A glutamine on one of the target's helices stood out at the binding site, forming hydrogen bonds with both the backbone and the side chains of the starting binder. The target was 2-hydroxychromene-2-carboxylate isomerase from Betaproteobacteria, or possibly one domain of it, and the binder was a 79-residue helical miniprotein. All structures were computed, and every statement about binding rests on a prediction for the interface, not on a measurement.

The target sequence was MASNAIEFYFDFSSPFGYFAATKIGAIGEEFDREISWKPFMIGAALKVTGGVPLPMVPLKGDYSKKDMERTSRLWDIPYKQPEKFPISSQAPCRLIYWLQDIAPERQEEAILRLYQAYFVEGLDISSPEIAAKVISSIKGSEDELIAVTQDEKIKARLKDECELAIKKGVFGSPFIIVDDEPFWGSDRLEQVREWLKTGGF

The starting binder sequence was MTKEERKEFARKRFRQFKSLAEFIAPDDEDKEEIEEYIKEAEKYLEAVEEDEDLTEDKLKKFLKIVDNLQEEVLKKILQ

Predicted complex (target, then binder):
């Protein structure tokens, strides 16, 4: 691949991140661009941006719930808001960064499987045990994967990646960077496609 | 609302607070810092669960306590 990868920042607790994750791979294939998958925790950005998560913002939270349900129907993507929502995505993020080191070609599958576990099956993937069980169908044993979530190098990797993302201006999910141009939100995927098609506008 | 509906409302508010606190505490140090706030809210919820005469006013007091705890957690994270 000669072109820069599309940077795709996402939080496993983000329904819009999930919706975009189901689509971004095909966009990359359409324009012969690899996807650089960047697990990210919105909570880390809140220390900089302030405020509360969108679902908790008066009026906007109610709207965002309708928007998520409408997007699920329009895009024909299975979705149900889990009973425990939002969640800490630390454990699943750590597992994906580990997977990037040892089997990066399996990370897209793993990301979508974790999203489905949370937003389709209602499983609490903030649990290292549950996240590990999901990933074990792809790589590793459950015991090994639980240990990965406590590995000091992996913990540091997630922390460093979140700090770097924030320095680049990433504050939410999905957050997509194409040739240094940022796009925030699943409702910007058509602009991303057009940017890739034309080279900019 | 009935008394049981008021208790369910309180349970939901507590779960919402707990989920928010865990979401905004992205690393292990942040999780430890907010744990006492979650335990304190849980003690107030237990008092609500045991109250055989839970009124609308008592529910409002509980909700205000949880709102205040939530504000303190947000202050701790936003520093």

Each mutant was built from, and compared with, the best design so far, termed the reference. Substitutions always denote binder residues.

The first mutant was Glu22Met + Phe23Asn + Asp28Tyr. On the binder's first helix, Glu22 had formed a salt bridge with target Lys84, and Phe23 had packed against target Ser13, Ile42, Pro53, Pro86 and Ile87. On the second, Asp28 had engaged target Gln90, Arg94 and Lys155. The mutant's predicted grip was looser than before. The binder adopted a different pose, in which Met22 and Tyr28 had no steady partners and Asn23 made a backbone hydrogen bond with target Ser88. Lost charge pairing and lost packing could both have contributed.

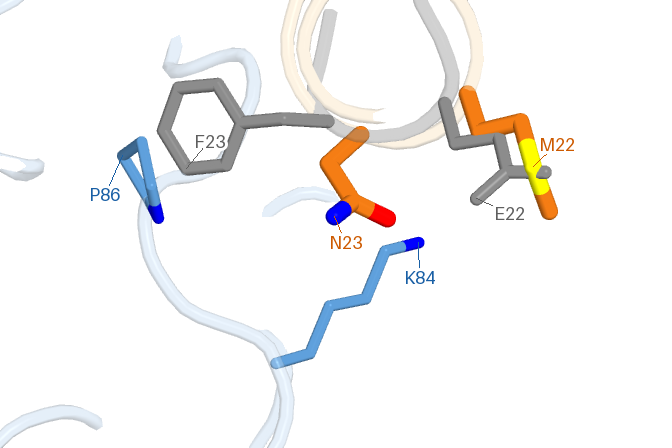
Phe23Asn and Glu22Met near target Lys84 and Pro86, with the old binder laid onto the new pose, old side chains gray, new ones orange and target residues blue. Only one of the repeated predictions is pictured each time, with dashes for its possible hydrogen bonds; the discussion ignores those that don't recur across predictions.

Ile24Leu altered a first-helix residue that had rested on target Leu46 and Pro53. The modelled bond with the target was about as strong as in the reference. Leu24 only grazed target Gly43 and Leu46, which suggested that the exact fit of this aliphatic side chain mattered little.

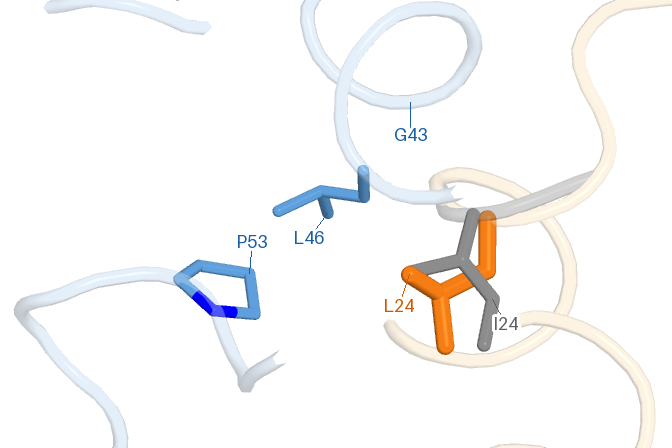
Ile24Leu with target Gly43, Leu46 and Pro53.

Phe23Asn alone removed the ring that had lain among target Ser13, Ile42, Pro53, Pro86 and Ile87. Binding was assessed as far weaker than that of the reference in the prediction. Asn23 still touched Pro86 and Ile87 and hydrogen-bonded to the Ile87 backbone, but lost the other partners. A small amide was probably a poor filler for this largely nonpolar pocket. The triple mutant's milder loss may have reflected its different pose.

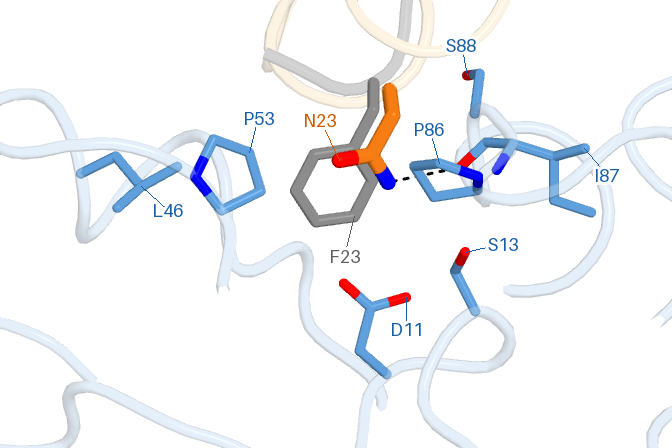
Phe23Asn with target residues including Ser13, Pro53, Pro86 and Ile87.

Arg15Ile replaced a first-helix residue with no steady target contact. The predicted grip was tighter than before, and this mutant became the reference. Ile15 had no steady partner either. Binder Leu78 took over from Ile24 in packing on target Leu46, and Asp28 lost its links to target Gln90 and Arg94. These contacts did not readily explain the gain.

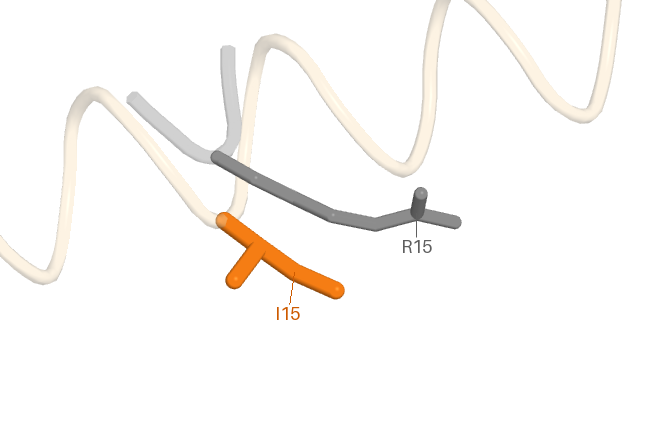
Arg15Ile, with no target residue close enough to be drawn.

Glu22Trp exchanged the acid paired with target Lys84 for a large aromatic residue. The computed bond with the target was weaker than in the reference. Trp22 merely brushed target Ser88, and binder Ser19 lost its packing on Lys84, although Asp28 recovered Gln90 and Arg94. The indole apparently offered little to offset the lost salt bridge.

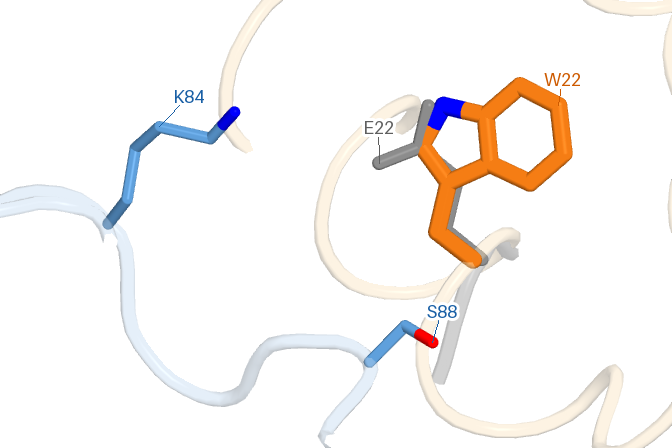
Glu22Trp with target Lys84 and Ser88.

Lys60Glu reversed a charge on the third helix, at a position without steady target contact. Predicted binding was on par with that of the reference. Glu60 likewise had no partner, so the charge was probably too remote to matter.

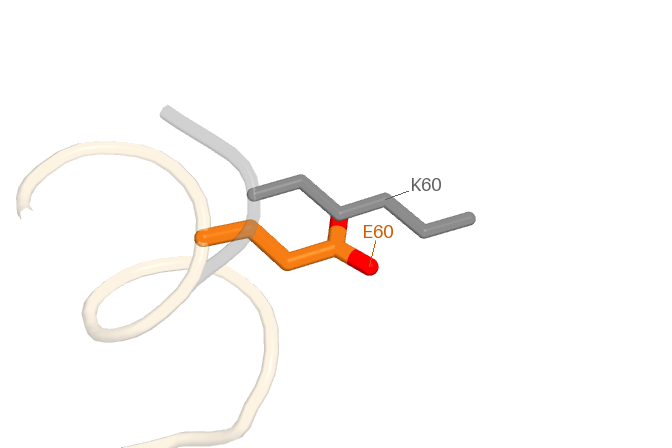
Lys60Glu, with no target residue near enough to be drawn.

Lys31Tyr removed a second-helix side chain that had hydrogen-bonded to target Gln90. The modelled grip was no tighter or looser than before. Tyr31 made no lasting contact, implying that the lysine's hydrogen bond had been worth little, as is common where water competes for polar groups.

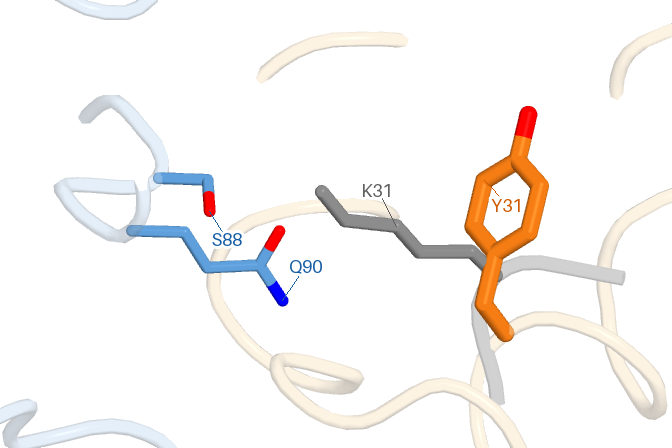
Lys31Tyr with target Ser88 and Gln90.

Asp28Thr removed the carboxylate that, in the current reference, paired with target Lys155. The bond with the target was predicted to be weaker than in the reference. Thr28 found no steady partner, and binder Pro26 lost both its packing on target Ala44 and its backbone hydrogen bond to Gln90. Some packing was gained elsewhere, but the acid seemed to have helped seat the neighbouring loop as well as to complement a basic patch.

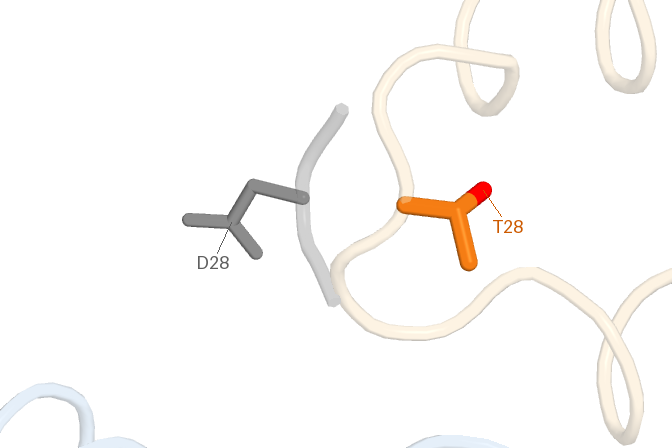
Asp28Thr, with the old binder laid onto the new pose and no target residue close enough to be drawn.

In Glu22Thr + Pro26Gly + Lys31Ser, Glu22 had been paired with target Lys84 and Lys31 with Gln90. Pro26, in the loop between the binder's first two helices, had packed on target Met41, Gly43 and Ala44 and hydrogen-bonded to Gln90 through its backbone. Computed binding was weaker than that of the reference. Gly26 only skimmed those residues, Thr22 grazed target Ser88, and Ser31 had no steady contact. Binder Asp28 and Asp30 lost their salt bridges to target Lys155 and Lys47, while Glu29 picked up Arg94 and Lys155. A more flexible loop was a plausible cause, though its effect was not isolated.

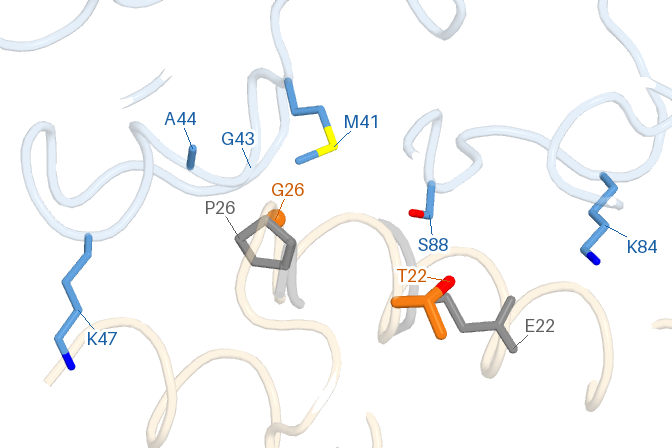
Pro26Gly and Glu22Thr with target residues including Met41, Gly43, Ala44, Lys84 and Ser88.

Lys18Glu reversed the charge of a first-helix residue that had made no steady contact. The predicted grip was tighter than before, and the substitution was carried forward. Glu18 packed against target Lys84 and formed a salt bridge with it. Binder Phe23 also reached target Leu46, and Asp28 regained Gln90 and Arg94. Replacing a positive charge with a negative one beside the target lysine was the likeliest source of the gain.

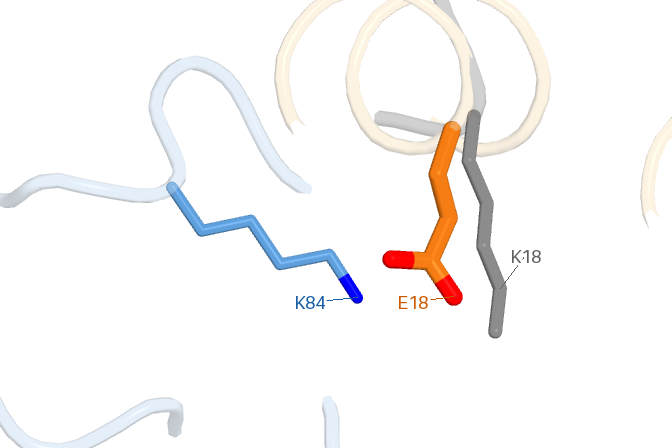
Lys18Glu with target Lys84.

Pro26Leu altered the loop residue that had lain on target Met41, Gly43 and Ala44. The modelled bond with the target was weaker than in the reference. Leu26 kept Gly43, Ala44 and the backbone hydrogen bond to Gln90, but traded Met41 for Lys47. Binder Ile24 left target Pro53, and Asp28 lost Gln90 and Arg94. Because the glycine-containing mutant had also disturbed Asp28, proline's compact, rigid ring may have positioned the residues around it.

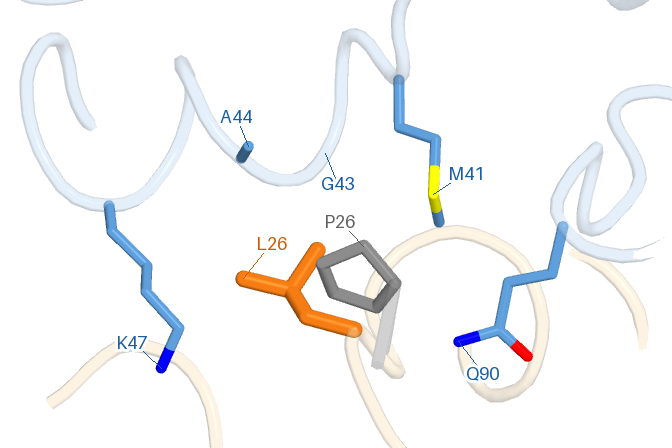
Pro26Leu with target Met41, Gly43, Ala44, Lys47 and Gln90.

Glu18Trp + Ser19Val + Asp28Thr replaced the glutamate paired with target Lys84, a first-helix serine resting on Pro86, and the aspartate engaging Gln90, Arg94 and Lys155. Predicted binding was far weaker than that of the reference. No reliable pose emerged, so new contacts could not be assigned. Asp28Thr had already been unfavourable alone, and losing another acid while adding bulk near target Lys84 and Pro86 may have compounded the effect.

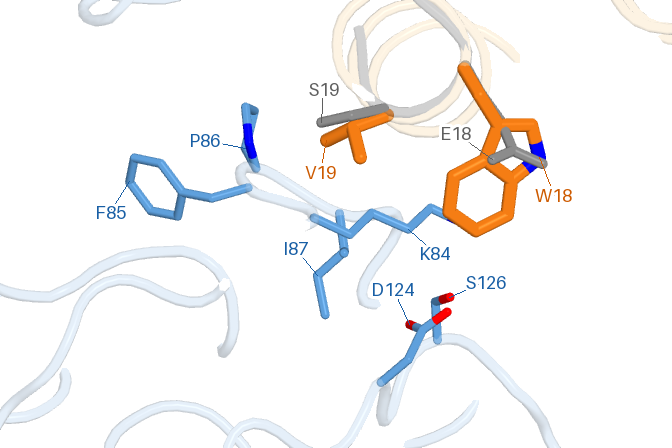
Ser19Val and Glu18Trp, with the mutant laid onto the earlier design's pose, near target residues including Lys84, Phe85, Pro86 and Ile87.

In Ser19Gly + Glu22Gly + Asp67Glu, Ser19 had packed on target Pro86 and Glu22 had paired with Lys84, whereas Asp67, on the third helix, had no steady contact. The computed grip was tighter than before, and all three substitutions entered the reference. Gly19 lightly touched target Lys84, Pro86, Ile87 and Ser88, Gly22 grazed Ser88, and Glu67 remained unpartnered. Removing side chains may have let the helix settle against this target loop, with Glu18 now present to pair with Lys84. No substitution could be credited individually.

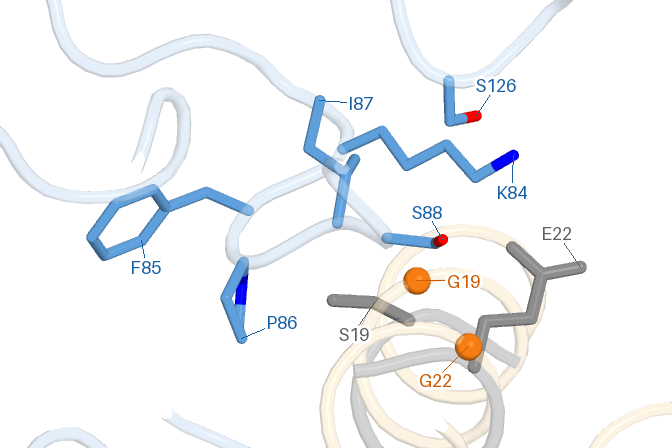
Ser19Gly and Glu22Gly with target residues including Lys84, Pro86, Ile87 and Ser88.

Lys31Phe replaced a lysine that now hydrogen-bonded to target Ser88 and Gln90 and packed on the latter. The predicted bond with the target was about as strong as in the reference. Phe31, like the earlier tyrosine, made no steady contact, again suggesting that the lysine's interactions were dispensable.

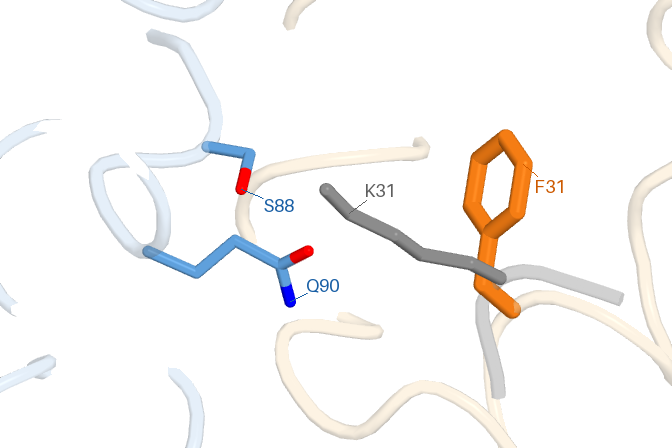
Lys31Phe with target Ser88 and Gln90.

Lys76Gln neutralised a third-helix residue with no steady target partner. Modelled binding was on par with that of the reference. Gln76 also stayed out of the interface, which probably explained the indifference.

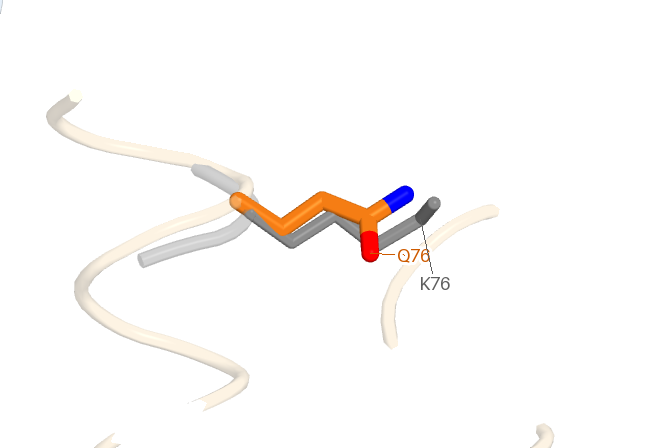
Lys76Gln, with no target residue close enough to be drawn.

Arg11Lys shortened a first-helix side chain that had formed a salt bridge with target Glu83. The predicted grip was essentially unchanged. Lys11 did not keep the bridge, but binder Glu8 also ceased to lie close to Glu83, so the loss of an attraction may have been balanced by relief of a repulsion.

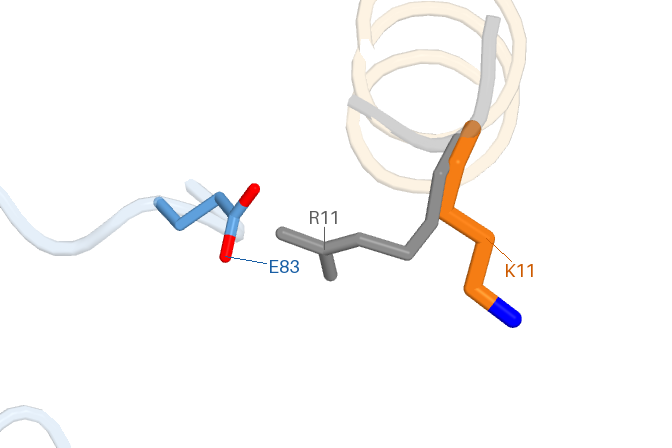
Arg11Lys with target Glu83.

In Glu8Arg + Glu18Arg + Gln70Glu, Glu8 had sat near the like charge of target Glu83, Glu18 had paired with Lys84, and Gln70, on the third helix, had grazed Met56. The computed bond with the target was weaker than in the reference. Arg8 had no steady partner, Glu70 packed on Met56, and binder Arg11 lost its bridge to Glu83. Arg18 placed a positive charge beside Lys84, a likely liability given the earlier gain from Lys18Glu, although it was not tested alone.

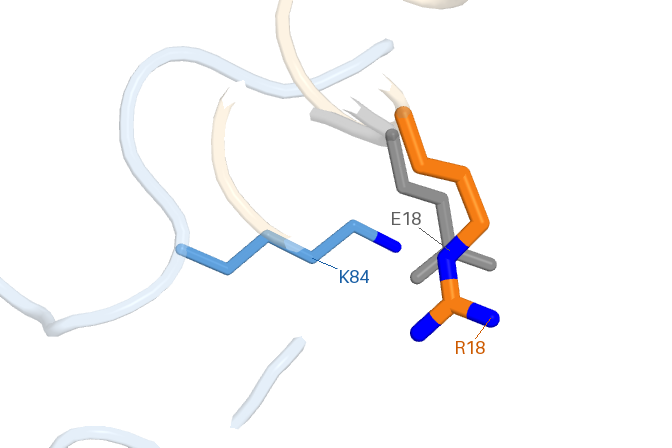
Glu18Arg with target Lys84.

The best design overall was therefore Arg15Ile + Lys18Glu + Ser19Gly + Glu22Gly + Asp67Glu, which was predicted to bind far more strongly than the starting design. Its interface was modelled with confidence, and Ile15 now packed on target Glu83 and Lys84.

Its sequence was MTKEERKEFARKRFIQFEGLAGFIAPDDEDKEEIEEYIKEAEKYLEAVEEDEDLTEDKLKKFLKIVENLQEEVLKKILQ

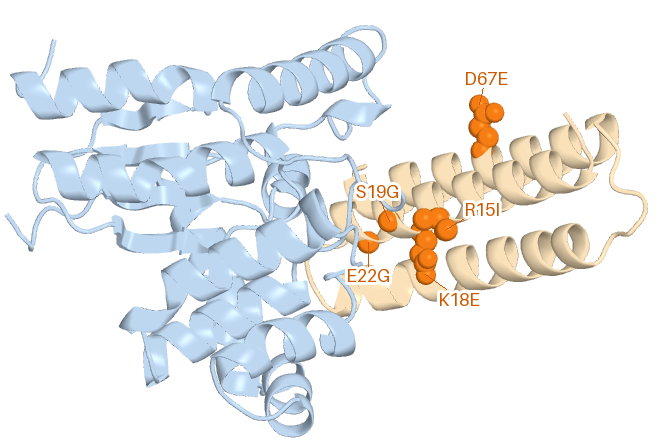
The final complex, with the target pale blue, the binder pale orange and the side chains that differ from the start shown as orange spheres.

Taken together, the predictions favoured a nonpolar centre flanked by acids. Binder Phe23 filled the pocket formed by target Ser13, Ile42, Pro53, Pro86 and Ile87, while Pro26 lay on Met41, Gly43 and Ala44 with its backbone bonded to Gln90. Binder Leu20, Ile24, Leu74 and Leu78 covered target Leu46, Pro53 and Met56, although only position 24 among them was varied. Acids were preferred at binder position 18, facing target Lys84, and at position 28, facing Arg94 and Lys155. Isoleucine was favoured over arginine at position 15, and glycines at 19 and 22 were favoured as part of a combined change made with Glu18 in place. Positions 11, 31, 60 and 76 tolerated the substitutions tried. The predictions argued against a small polar residue at 23, replacement of the proline at 26, loss of the acid at 28, a bulky aromatic at 22, and positive charge next to target Lys84.